# Nanobody variants against an MmcQ/YjbR family DNA-binding protein

Target sequence: MTFDDVRKLTLAWPEVEDGTSYGTSALKVRKKMLARLKEDGDSLVMPGIPADERDMLVASQPKVFYFTDHYKDYPMVLIRLSKTKRATVEPLLRRQWRALASKAAVRAFDHSQKS

Starting nanobody, numbered sequentially rather than by an antibody scheme: QVQLVESGGGLVQPGGSLRLSCVASGFTFDIYEMISMGWFRQAPGKEREGLSRIFPGEDGVTSYSDSVKGRFTISRDNAKNTVYLQMNSLKPEDTAVYYCARIDIGLSPGDDRDYWGQGTQVTVSS

Folding the sequences together gives this model.
Amino acid sequence: MTFDDVRKLTLAWPEVEDGTSYGTSALKVRKKMLARLKEDGDSLVMPGIPADERDMLVASQPKVFYFTDHYKDYPMVLIRLSKTKRATVEPLLRRQWRALASKAAVRAFDHSQKS
Amino acid sequence: QVQLVESGGGLVQPGGSLRLSCVASGFTFDIYEMISMGWFRQAPGKEREGLSRIFPGEDGVTSYSDSVKGRFTISRDNAKNTVYLQMNSLKPEDTAVYYCARIDIGLSPGDDRDYWGQGTQVTVSS
């Protein structure tokens, strides 16, 4: 998948905004980073991933999930979008969105999915 | 706007202890911020020296320079938006202005952006 696929997926969710920071494409929820495109044009920077979960993700799919020494101490993971599918990335993005979005937005989203 | 205000400096005898505080405003210390907080110091005529760093998350990684490891402890109170530096076994060589810093991770090493407080003087002398 590509970053444009991530953008299309997440912009359909309440309170997600396309943030055009200087030289970096980013998606935000209530001014906080949901995800950012790395300078390589392929890797997704996803904050809010504790180190133990990152280690499990890397171990499970090392061609998809990784980190570098630059990012190693931050609670985040890198995702090679060209090496993965929506089914792998969407659940993580949705969990992050649920953590960042207002409770009202989450309730509205959940209600629309039940009908 | 980011603001960092250090306090807790002063005069102390060798072997003594001080606790520095850094109250932050304009941002929070949650796991979704791609920033770290650090303590630095600068003695007259010397280059600024990194002492300690604390990374985001409830169990955020901490690190120390060899010059302070075992004597200094960094900690954070997220509810008070405050970072601390507990300094024990102080030596005359620890005399410096101490700075709190916010470090925003850059795209590559060396591209980080640093935001500094005004500093607080620590003097270790008999």

All structures and binding effects here are computed predictions, with no experimental measurements behind them.

## The binder's loops and target K32, H70 and Y74

The first design combines R53->E in the binder's CDR2 with P109->Y in CDR3, and is predicted to bind much more weakly than the start. Originally, R53 grazes target Y74 and P109 rests against target H70. The variant cannot be placed reliably on the target, so its contacts are unknown. Either the charge reversal or the swap of a rigid proline for a bulky ring could be responsible.

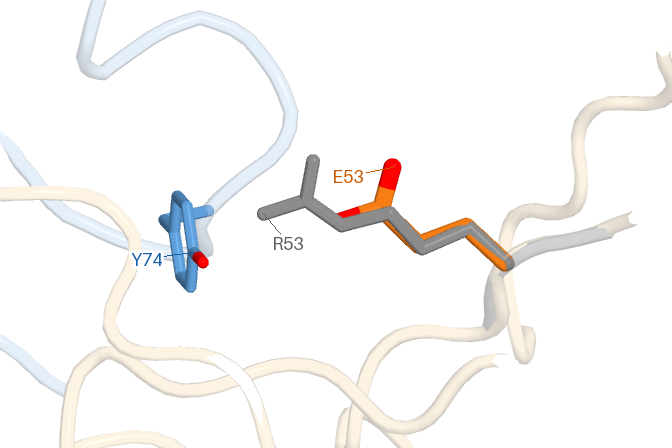
R53->E beside target Y74, overlaid on the starting pose, with the old side chain gray, the new one orange and target residues blue. Dashes in these pictures mark polar contacts in a single prediction; the text counts only contacts that most of the models share.

D30->S with P56->A is computed to be strongly unfavorable. In the start, binder D30 in CDR1 forms a salt bridge with target K32, while P56 lies against target Y74 and P75. No dependable complex emerges, but serine lacks the charge for that bridge, and alanine offers less surface and rigidity than proline.

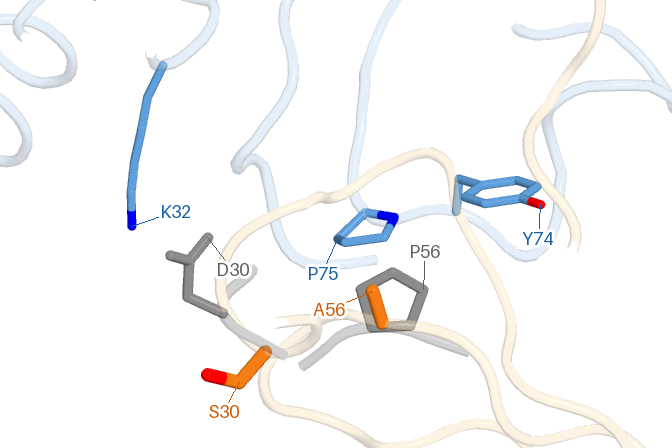
D30->S and P56->A on the starting pose, with target K32, Y74 and P75.

Pairing Y32->R with I105->L is predicted to weaken binding greatly. Binder Y32 covers target G48, A99 and L100, and I105 sits among the rings of target H70, Y71 and Y74. The new arrangement is uncertain. Arginine may suit the largely nonpolar patch poorly, and leucine's different branching may also matter.

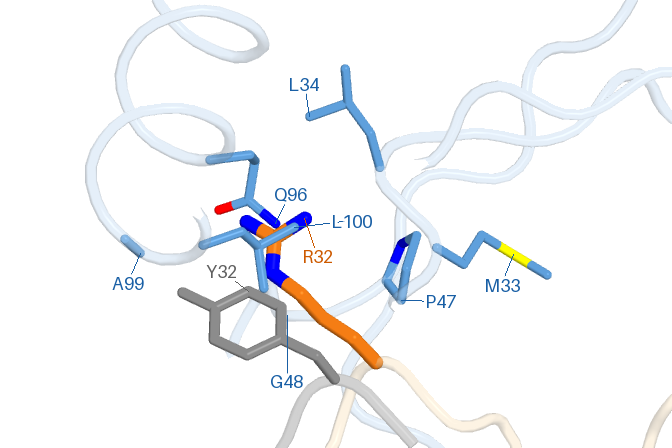
Y32->R on the starting pose, near target G48, A99 and L100.

The next design carries P56->S and P109->S, a pair computed to be highly unfavorable. Binder P56 meets target Y74 and P75, and P109 meets target H70. The serine variant has no reliable placement; it plausibly loses both nonpolar contact and the backbone restraint that shapes these loops.

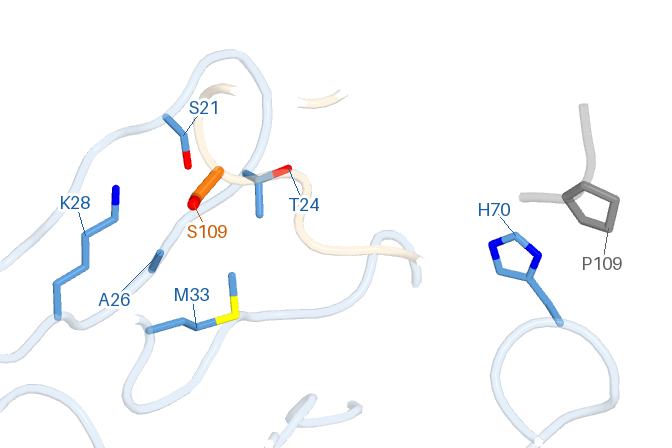
P109->S on the starting pose, with target T24, M33 and H70 among its neighbors.

Together, D30->Q and D112->Q are predicted to weaken binding sharply. Binder D112 only brushes target H70, whereas D30 pairs with target K32. Glutamine can hydrogen-bond but cannot form a salt bridge, which makes position 30 a reasonable suspect, although there is no trustworthy structure to check.

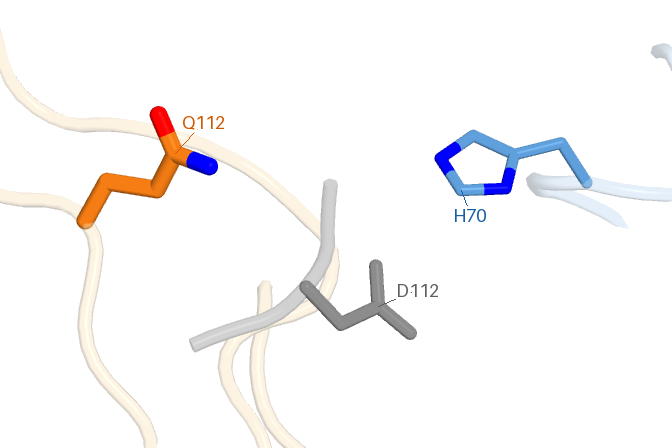
D112->Q on the starting pose, beside target H70.

With D30->W and S36->M, the computed effect is very unfavorable, and the start remains the best design so far. Tryptophan removes the charge facing target K32. Methionine replaces a small serine that hydrogen-bonds to target Y74, and might crowd that ring. The variant's position is unresolved, so both explanations are inferences.

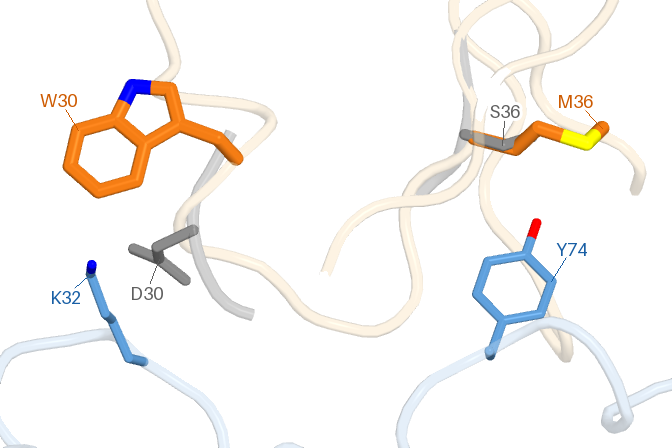
D30->W and S36->M on the starting pose, with target K32 and Y74.

## CDR3 near target Y22 and E39, and the neighboring loops

F55->I with L107->P is predicted to strengthen binding, and both changes carry forward into the best design so far. Binder I55 keeps the phenylalanine's contact with target Y74 but not with D73. P107 still touches target E39 and trades R36 for Y22.

Elsewhere, binder T28 gains a hydrogen bond to target K32, the backbones of binder I31 and target G48 hydrogen-bond, and binder R53 forms a salt bridge with target D73. Binder M34 and P56 draw away from target Y74, and P56 also loosens against P75. Proline may steady CDR3, and the smaller isoleucine may let R53 approach, but their contributions are not separated.

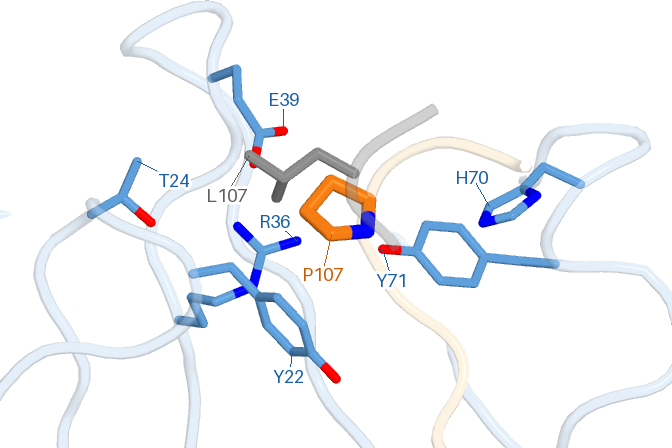
L107->P among target Y22, R36, E39 and H70.

On this new background, G106->I and D111->M are computed to be strongly unfavorable. The backbone of binder G106 hydrogen-bonds to target H70, while D111 only skims target Y22. The variant's contacts cannot be assigned. Glycine allows backbone angles that isoleucine resists, so the loop may no longer present that bond.

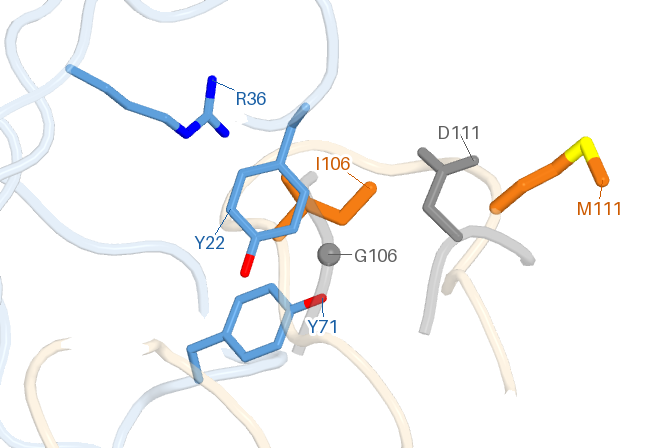
G106->I and D111->M with target Y22, R36 and Y71.

Predicted binding weakens greatly with Y32->A and I103->V. Alanine removes the ring that covers target G48, A99 and L100, while valine shortens a residue in only marginal contact with target Y74. Losing the ring seems the likelier cause, though the complex is too uncertain to confirm it.

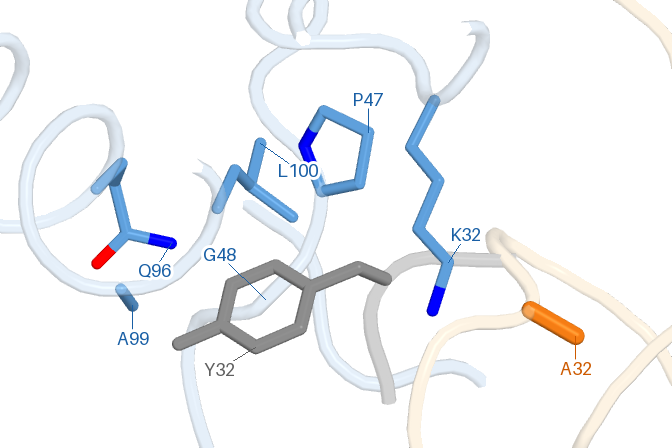
Y32->A on the earlier design's pose, near target G48, A99 and L100.

S36->A combined with P107->G is computed to be highly unfavorable. Binder A36 loses the serine's hydrogen bond to target Y74 and makes no lasting contact. G107 gives up target Y22 and E39, only grazing R36. The hydrogen bonds from binder T28 to target K32 and binder I31 to target G48 disappear, and binder I105 leaves target H70. New contacts, from binder I31 to target Y74 and binder Y32 to target K32 and P47, apparently do not compensate.

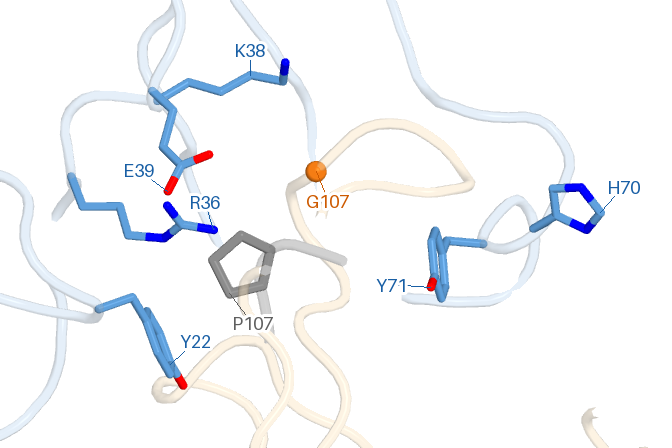
P107->G with target Y22, R36, E39 and H70.

The changes E33->N and D104->F are predicted to weaken binding. Binder F104 settles against target Y22, which the aspartate hardly reaches, but N33 loses the glutamate's salt bridge to target K32. Binder D30 and Y32 close in on that lysine, while T28 loses its hydrogen bond and R53 its bridge to target D73. The added aromatic contact seems not to repay the polar losses.

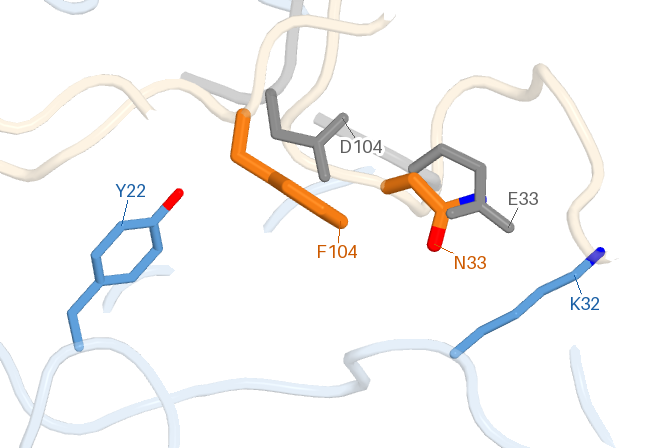
E33->N and D104->F with target K32 and Y22.

A design with I31->P and the reversion P107->L is computed to be very unfavorable, and its binding geometry is unclear. Binder I31 lies against target G48 and P75 and shares a backbone hydrogen bond with G48. Proline lacks an amide hydrogen and restricts the backbone, so it could disrupt this arrangement. The reversion may also cost the contact between binder P107 and target Y22.

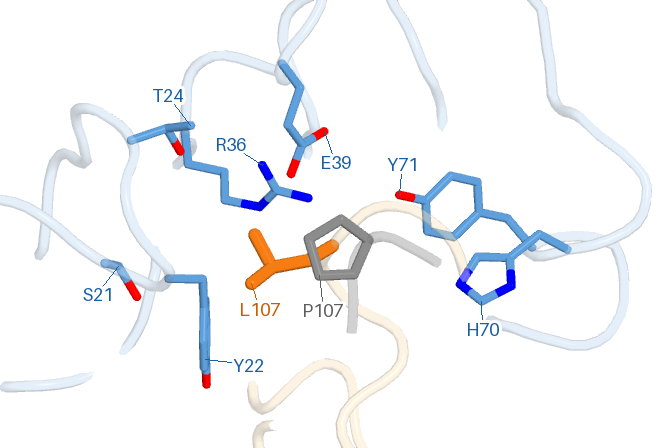
P107->L among target Y22, R36, E39 and H70.

## CDR2 and its neighbors around target D73 and Y74

D30->E with R53->H is predicted to weaken binding severely. Both original residues form salt bridges, D30 with target K32 and R53 with target D73. Glutamate keeps the charge but reaches farther, while histidine is shorter than arginine and mostly neutral. Without a credible complex, neither change can be singled out.

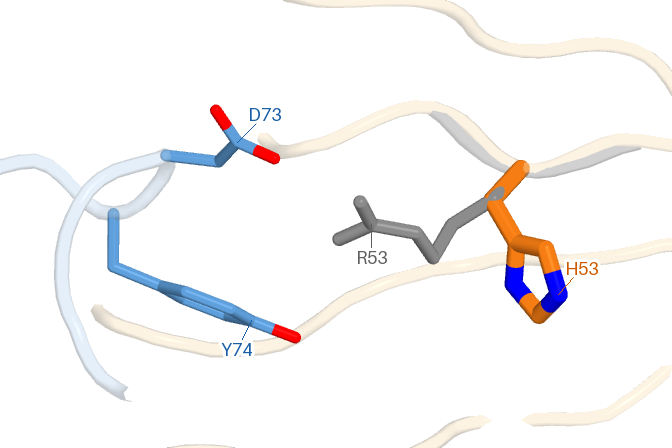
R53->H on the earlier design's pose, beside target D73 and Y74.

For P56->L with S108->Y, the computed effect is unfavorable. Binder L56 loses the proline's faint contact with target P75. Y108 leans on target E39, whereas the serine just brushes H70, and the backbone of binder D104 gains a hydrogen bond to target Y22. The cost may lie in CDR1, where T28 loses its bond to target K32 and I31 lets go of target G48.

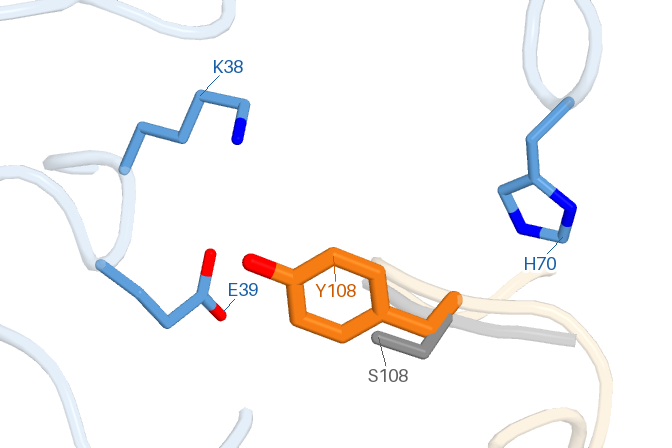
S108->Y near target K38, E39 and H70.

Combining S36->F and R53->K is predicted to weaken binding greatly. Phenylalanine cannot reproduce the serine's hydrogen bond to target Y74 and needs much more room. Lysine keeps the charge facing target D73 but lacks arginine's reach and broad hydrogen-bonding tip. The variant's own contacts remain undetermined.

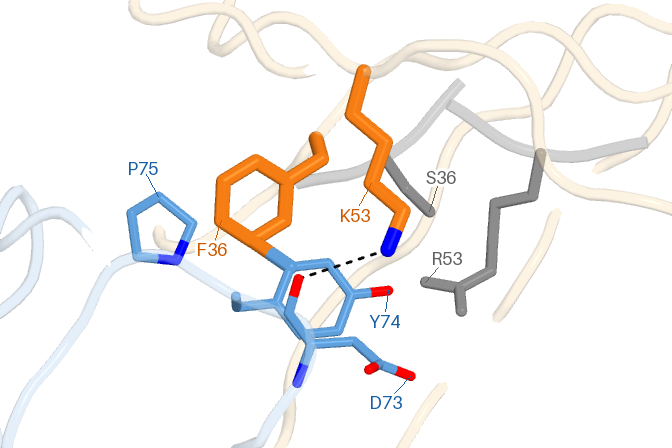
S36->F and R53->K with target D73, Y74 and P75.

The reversion I55->F together with G110->P is computed to be strongly unfavorable. Binder I55 touches target Y74, G110 has no persistent partner on the target, and the variant finds no convincing placement. Contacts do not explain this result, though proline might distort CDR3.

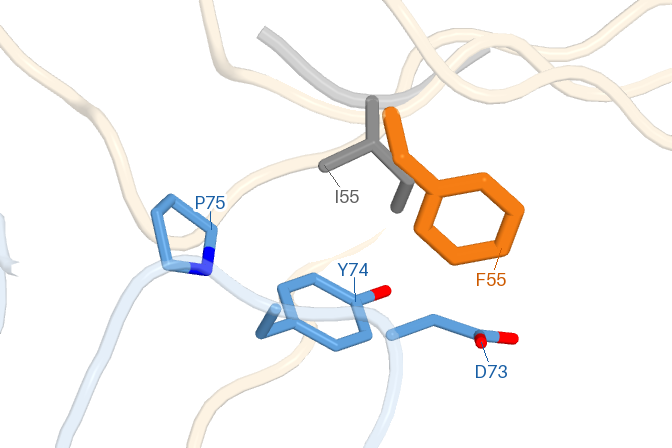
I55->F on the earlier design's pose, with target D73, Y74 and P75.

The same reversion, I55->F, together with M34->F is predicted to strengthen binding, and both changes are kept. Binder F34 retains the methionine's contacts with target P47, Y71 and M76 and extends to V45 and Y74, suggesting that a ring fills this hydrophobic site more fully. Binder F55 regains target D73, and P56 returns to target Y74 and P75. Binder T28 loses its hydrogen bond and R53 its salt bridge, so neither appears essential. Because F55 is accommodated here, G110->P becomes the likelier liability in the preceding design.

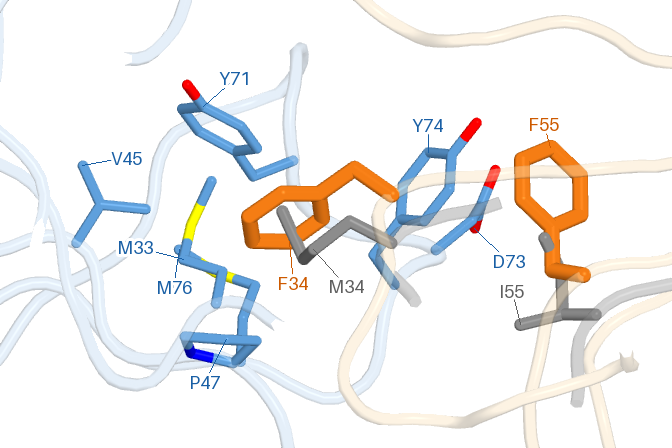
M34->F and I55->F with target V45, P47, Y71, D73, Y74 and M76.

## The whole interface

This last design is the best overall. It differs from the start only by M34->F and L107->P and is predicted to bind much more strongly, with moderate confidence in the modelled interface.

Final sequence: QVQLVESGGGLVQPGGSLRLSCVASGFTFDIYEFISMGWFRQAPGKEREGLSRIFPGEDGVTSYSDSVKGRFTISRDNAKNTVYLQMNSLKPEDTAVYYCARIDIGPSPGDDRDYWGQGTQVTVSS

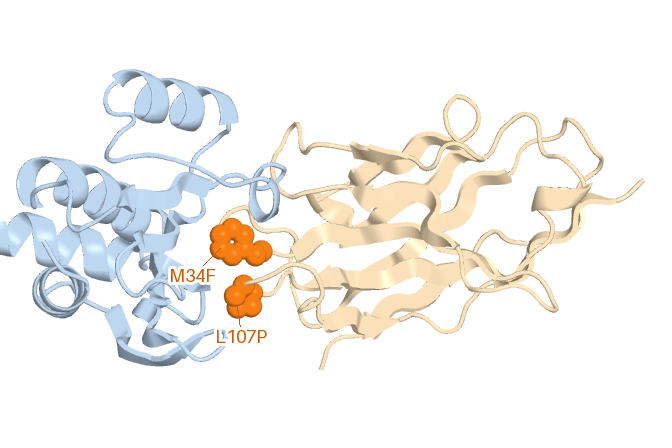
The final complex, with the target pale blue, the binder pale orange and the side chains that differ from the start as orange spheres.

The predictions favor a binder that surrounds target Y71 and Y74 with nonpolar side chains: an aromatic ring at 34 and isoleucine at 105, supported by F55 and P56, with a small hydrogen-bonding serine at 36. In CDR1, they favor I31 bonded through its backbone to target G48, the Y32 ring over target A99 and L100, and acidic residues at 30 and 33 near target K32. In CDR3, they favor glycine at 106 for the backbone bond to target H70, and proline at 107 against target Y22 and E39.

Because every design changes a pair of residues, these preferences are inferences. With that limit, the predictions argue against removing the acids near target K32, replacing the ring at binder position 32, enlarging position 36, giving up the prolines at 56 and 109, or putting proline at 31 or 110.